Designing a nanobody against a DUF6894 protein

The target is a DUF6894 domain-containing protein from Georhizobium profundi, possibly a single domain of it. Its binding site combines an acidic helical face with neighbouring strand and loop residues. Every structure and outcome here is computed, and none is measured.

Target sequence: MSIPMPRYFFDVIDAAGVHRDQEGQLFPTAQAADDEALIALLDIAREDMPKRRGGSLRIDVRNDQDNSIARKFLEVHQDVIEG

Starting nanobody, numbered sequentially: QVQLVESGGGLVQAGGSLTLSCVASGRTLSDYAMGWFRQAPGKEREFVAAINWSGGITNYADSVKGRFTISRDDAKNTVYLQMNSLKPEETAVYYCAARVGRSNYIGGFLFSYWGQGTQVTVSS

Co-folded model of the target and the binder:
Amino acid sequence: MSIPMPRYFFDVIDAAGVHRDQEGQLFPTAQAADDEALIALLDIAREDMPKRRGGSLRIDVRNDQDNSIARKFLEVHQDVIEG
Amino acid sequence: QVQLVESGGGLVQAGGSLTLSCVASGRTLSDYAMGWFRQAPGKEREFVAAINWSGGITNYADSVKGRFTISRDDAKNTVYLQMNSLKPEETAVYYCAARVGRSNYIGGFLFSYWGQGTQVTVSS
Repeated sequence: MSIPMPRYFFDVIDAAGVHRDQEGQLFPTAQAADDEALIALLDIAREDMPKRRGGSLRIDVRNDQDNSIARKFLEVHQDVIEG
Repeated sequence: QVQLVESGGGLVQAGGSLTLSCVASGRTLSDYAMGWFRQAPGKEREFVAAINWSGGITNYADSVKGRFTISRDDAKNTVYLQMNSLKPEETAVYYCAARVGRSNYIGGFLFSYWGQGTQVTVSS
């Protein structure tokens, strides 16, 4: 009987490129990993996006079979609004 | 911006113990996950240990479980790696690393800040 804790990997994609996750972490379910990916995305965005005045950030969640199972996006766009 | 400086490396006999320290400046570590990595000559950098922002969750490479302990002291803006029962194959440069956020994910994705490393040499 195998241990039911699969490993998940969070790749981060930003303006500098793709930062592939080599280590991963065990989660009891894909949903638990997906929930943590959202939190991680928002944490990174809070630190980085004010410095860049917006932009885009993505986390791709992969399982241990190298299949993408979820993708989290955050984009901030600015339109000039004339008064 | 976080700047990280490791210390505590040196020469130690096999079976011995050593404590590494990583002092941060520029920002407090209270919003950061912290990690230790190591790189032996001719090998790729490898994960050793990580600890989340609060200290409540830790993760260790299988090769060091039970022998190494990561801890943090946010009042001193410092992260520690206690290394016990050291083996010669653990000779490497040890790097402290930091990643922003309070996520409980402390695996190997994007650590954005890195120290310059401290040499650990374990003699037989």

Each step mutates the incumbent, the best nanobody so far, and its mutations carry forward only if it takes that place.

What does S103N do? In CDR3, S103 hydrogen-bonds to target E36, rests against I39 and A40, and bonds through its backbone to D43. The variant is predicted to bind more weakly. It has no reliable placement, perhaps because asparagine is too large for this spot on the helix.

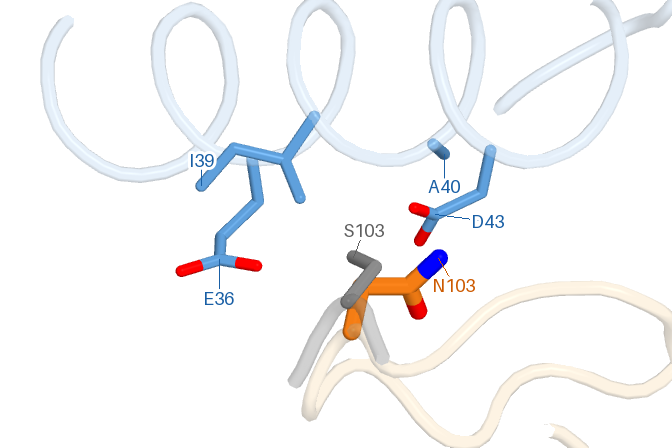
S103N (old side chain gray, new orange) overlaid on the earlier pose, with target E36, I39, A40 and D43 in blue. Throughout, dashed lines are the polar contacts of just the one model drawn; the description keeps to bonds found in a majority of the models.

What about R27D+S103H+Y105R? R27 in CDR1 has no lasting contact, S103 meets the helix, and Y105 in CDR3 lies against target F10, Q25 and F27 while hydrogen-bonding to D21. Predicted binding is weaker, and the pose is uncertain. Crowding at 103 or loss of the aromatic ring could be responsible.

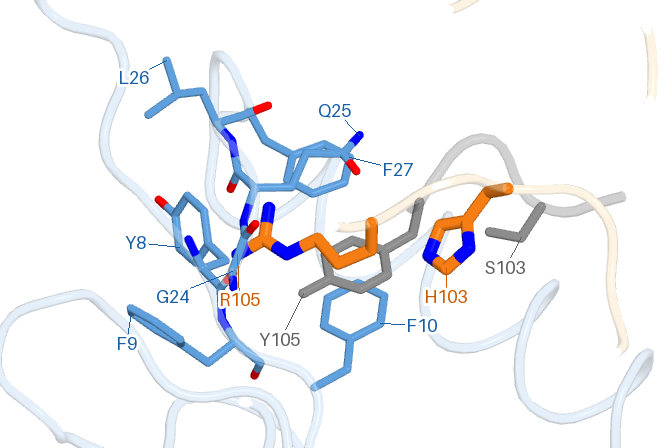
S103H and Y105R overlaid on the earlier pose, near target F10, Q25 and F27.

How does S112R fare? S112 in CDR3 makes no consistent contact. This variant is predicted to bind more tightly and becomes the incumbent. The arginine forms salt bridges with target D14 and D48 and leans on E47, so a long, positive side chain probably reaches acids that serine cannot. Nanobody F109 meanwhile loses touch with target F10.

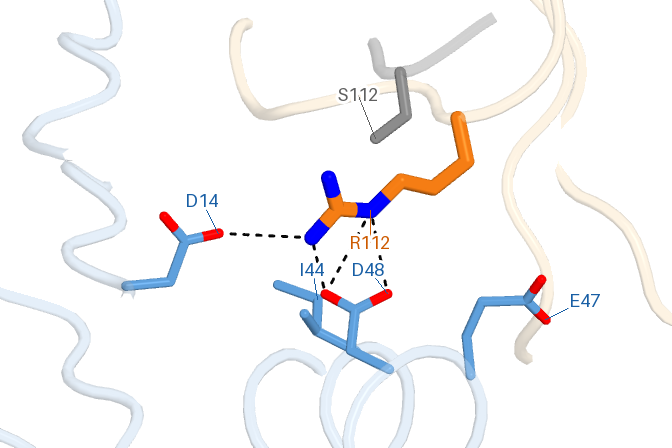
S112R with target D14, I44, E47 and D48.

What follows from Y113H? Y113 in CDR3 lies against target E47 and hydrogen-bonds to it. The variant is predicted to bind about as tightly, so the incumbent stays. Histidine only grazes E47, suggesting that tyrosine's bond contributes little.

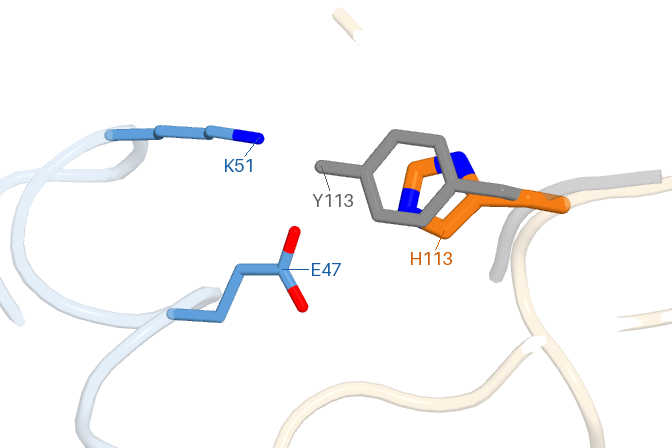
Y113H with target E47 and K51.

How does S103W+G107T+F109I compare? In CDR3, S103 sits on the helix, G107 makes a backbone bond to target Q25, and F109 now lacks a stable contact. The prediction is weaker binding, with no dependable pose. Tryptophan's bulk is a plausible cause, though it is not tested alone.

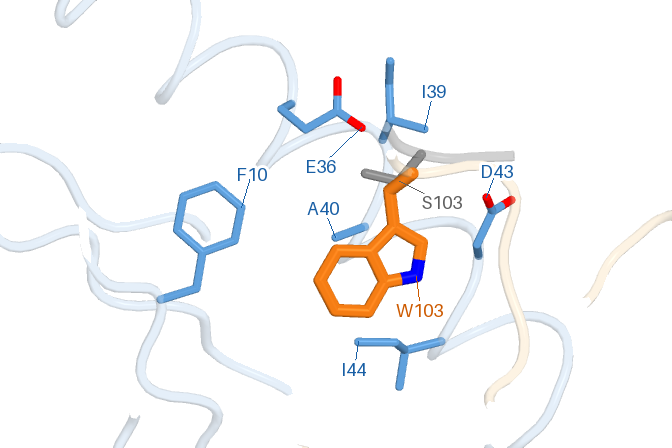
S103W with target E36, I39, A40 and D43.

And S103M+Y105I+I106N? These replace the serine on the helix, the tyrosine against target F10, and I106, whose backbone bonds to target Q25. This design is predicted to bind much more weakly. No convincing pose emerges, possibly because neighbouring anchors are disturbed together.

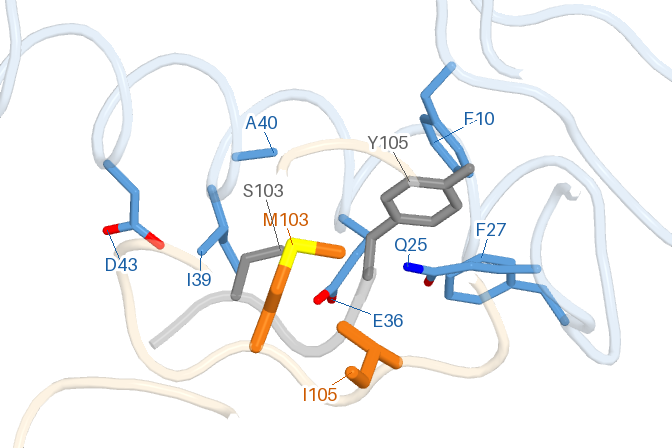
S103M and Y105I with target F10, Q25, F27 and the helix from E36 to D43.

What comes of V100G+F109V+Y113H? V100 in CDR3 touches target E47, Y113 hydrogen-bonds to it, and F109 has no regular partner. Tighter binding is predicted, and all three carry forward. G100's backbone and H113 both bond to E47, while V109 settles against target V12, H19 and D21. Since Y113H alone is neutral, the smaller residues at 100 and 109 may be helping the loop seat.

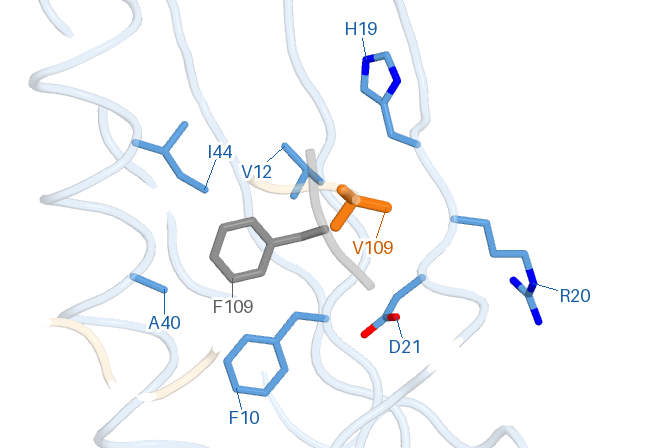
F109V with target V12, H19 and D21.

What happens with Y32S+G100E+S103L? Y32 in CDR1 brushes target E47, G100 bonds to it, and S103 contacts the helix. The variant is predicted to bind far more weakly and cannot be placed reliably. Added negative charge near E47 and bulk at 103 are both suspects.

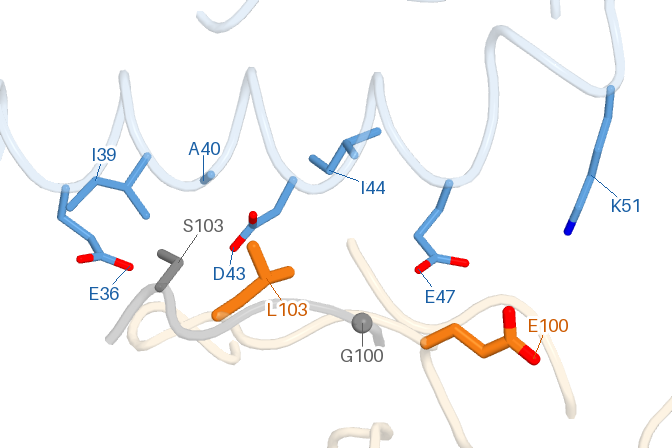
G100E and S103L with target E36, I39, A40, D43 and E47.

Where does I57V+G100F+H113Y lead? I57 in CDR2 skims target Q25, while G100 and H113 bond to E47. Predicted binding is essentially unchanged, and the incumbent remains. V57 still skims Q25, Y113 keeps the E47 bond, and F100 lies against target R46 and E47. Packing may compensate for the lost backbone bond, so 100 need not be small.

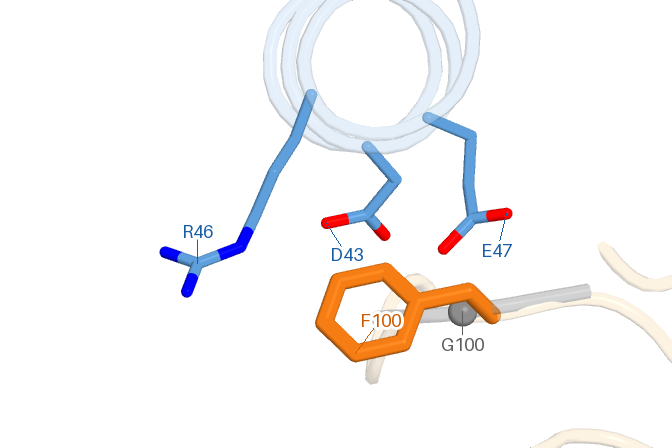
G100F with target D43, R46 and E47.

How about N59L+S103D+Y105W? N59 in CDR2 lightly touches target G24, S103 bonds to E36, and Y105 bonds to D21 beside F10. Together they are predicted to weaken binding. L59 makes only glancing contact, and W105 meets target F10, V12 and A40 but loses the D21 bond. D103 sits near target E36 and D43, where repulsion is likely, and nanobody R99 loses its salt bridge to D43.

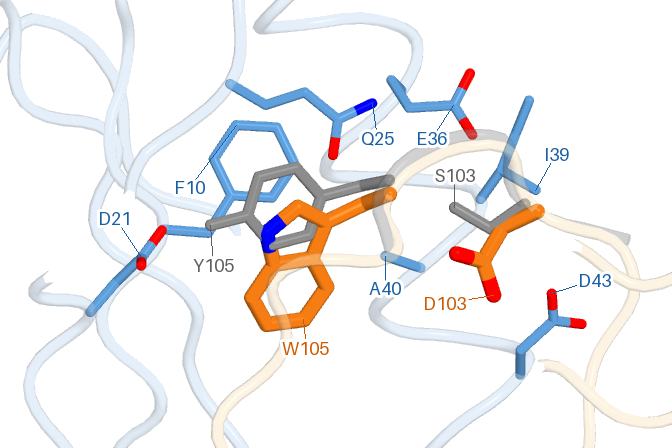
S103D and Y105W with target F10, D21, E36 and D43.

What is the effect of N104T+Y105S+H113K? The backbone of N104 in CDR3 bonds to target Q25 and E36, Y105 covers F10, Q25 and F27, and H113 bonds to E47. This variant is predicted to bind more weakly. T104 and S105 add bonds to E36, but serine gives up the D21 bond and much of the ring's packing. That loss, or K113's nearness to the positive target K51, may outweigh the gains.

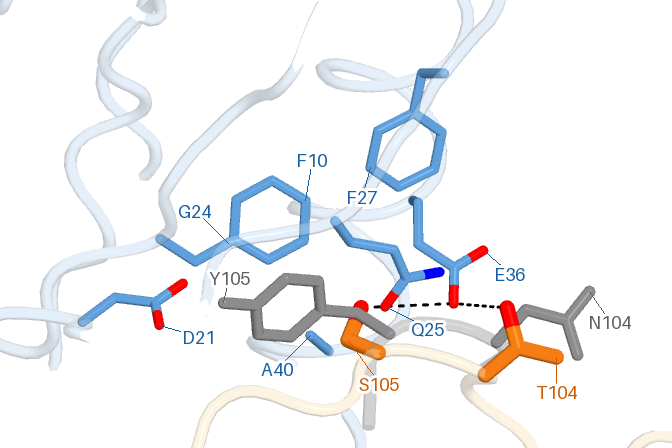
N104T and Y105S with target F10, D21, Q25, F27 and E36.

What does N104F do? N104 holds target Q25 and E36 through its backbone. Binding is predicted to weaken. Phenylalanine keeps both bonds and adds packing with target F27 and E36, so the contacts do not explain the result.

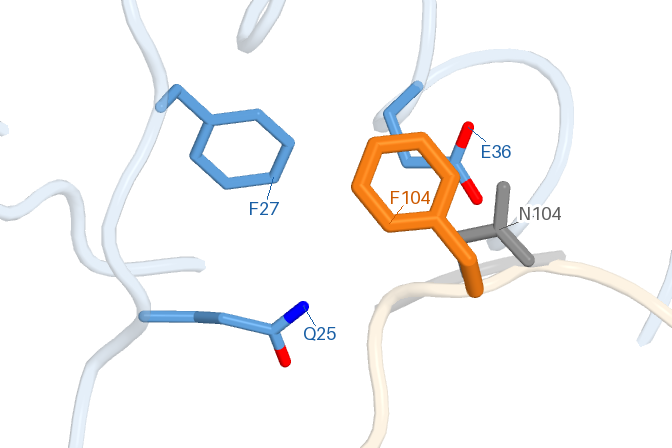
N104F with target Q25, F27 and E36.

How does R102H+N104S+H113V perform? R102 in CDR3 makes a backbone bond to target D43, N104 does so to Q25 and E36, and H113 bonds to E47. The variant is predicted to bind about equally well and is not kept. The backbone bonds at 102 and 104 survive, which may explain the tolerance. S104 adds a bond to E36, while V113 merely rests against E47.

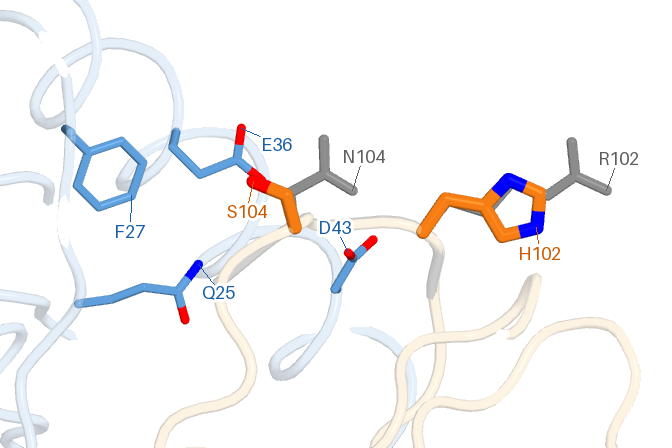
R102H and N104S with target Q25, E36 and D43.

And G107F+G108S+H113F? In CDR3, G107 now just brushes target E23 and Q25, G108's backbone bonds to E23, and H113 bonds to E47. Weaker binding is predicted. F107 spreads over target E23, G24 and Q25, but the bonds at 108 and 113 disappear. The loop may need its glycines' flexibility.

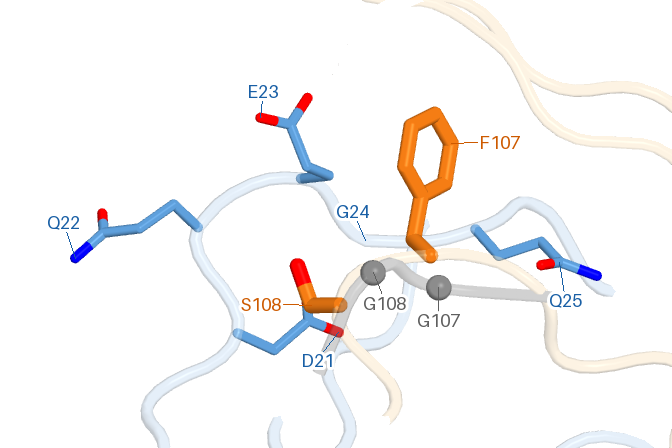
G107F and G108S with target E23, G24 and Q25.

What results from S103A+I106F? S103 hydrogen-bonds to target E36, and I106's backbone bonds to Q25. Predicted binding hardly changes, leaving the incumbent in place. F106 keeps the Q25 bond, and A103 retains target I39, A40 and D43. Serine's hydroxyl therefore seems dispensable.

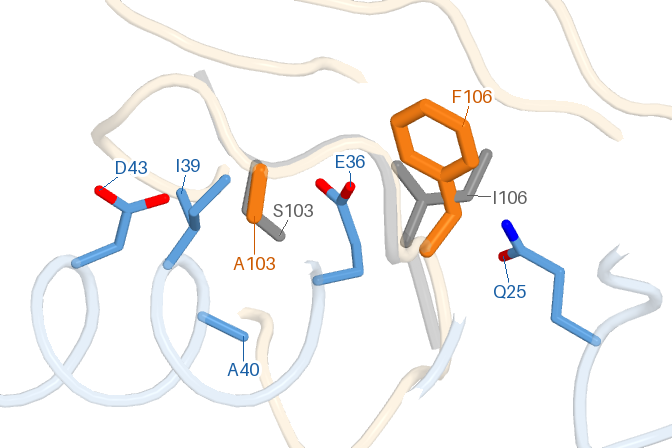
S103A and I106F with target Q25, E36, I39, A40 and D43.

What about S103A+F111M? S103 has the same helix contacts, and F111 in CDR3 has no persistent target partner. The pair is predicted to bind more tightly and forms the new incumbent. A103 fits against target I39 and A40, and M111 still lacks a partner. Nanobody R99 and R112 gain contact with target I44, suggesting a subtle loop shift that neither mutation can claim alone.

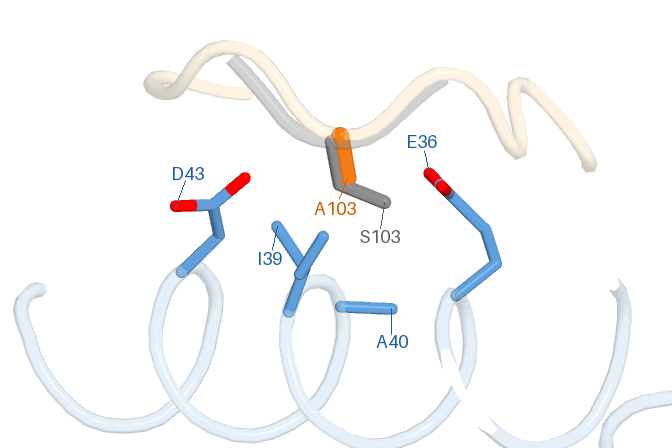
S103A with target E36, I39, A40 and D43.

How does G100E+G107S+H113Y turn out? G100 now grazes target D43 and E47, G107 grazes E23 and Q25, and H113 bonds to E47. The design is predicted to bind more weakly. Y113 preserves the bond and S107 makes little contact. E100 gains a salt bridge to target R46 but lies near E47, and that repulsion may explain why nanobody R99 and R112 leave target I44.

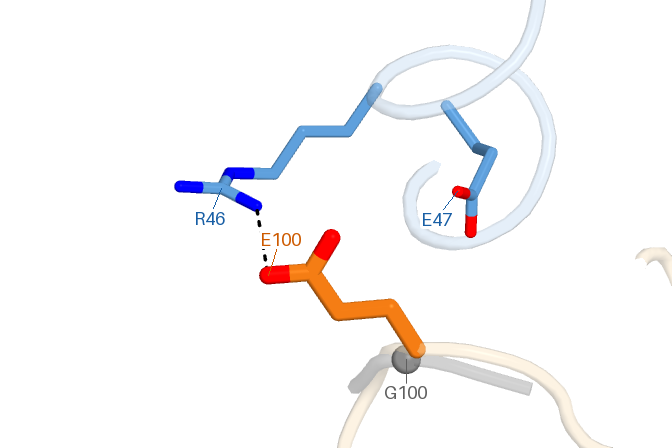
G100E with target R46 and E47.

What does S54N+I57V+L110I bring? In CDR2, S54 has no regular contact and I57 skims target Q25, while L110 in CDR3 rests on target I44. The prediction is tighter binding, and all three are kept. Their contacts look much the same, although nanobody Y105 trades target G24 and F27 for packing with E36 and A40. The cause of the gain is unclear.

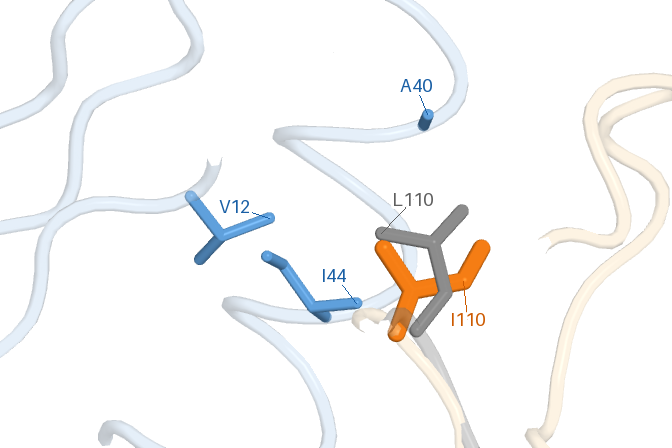
L110I with target V12, A40 and I44.

The best design overall carries S54N+I57V+V100G+S103A+F109V+L110I+F111M+S112R+Y113H. It has a confidently modelled interface and is predicted to bind far more tightly than the start.

Final sequence: QVQLVESGGGLVQAGGSLTLSCVASGRTLSDYAMGWFRQAPGKEREFVAAINWNGGVTNYADSVKGRFTISRDDAKNTVYLQMNSLKPEETAVYYCAARGGRANYIGGVIMRHWGQGTQVTVSS

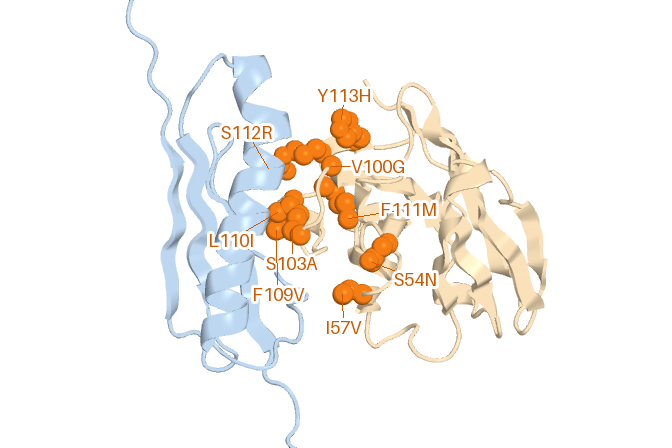
The final complex, with the target pale blue, the nanobody pale orange and changed side chains as orange spheres.

What does this target want? The predictions favor a CDR3 with arginines at 99 and 112 pairing with target D43 and D48, and backbone bonds from 102, 103, 104 and 106 to target D43, E36 and Q25. They favor alanine or serine at 103 against the helix, and tyrosine at 105 to cover target F10 and bond to D21. Aliphatic residues at 109 and 110 suit target V12, H19 and I44, while 113 accepts histidine or tyrosine beside E47. They disfavor larger residues at 103 and phenylalanine at 104. On the evidence of combined mutations only, they also argue against acids at 100 or 103 and against replacing Y105, G107 or G108.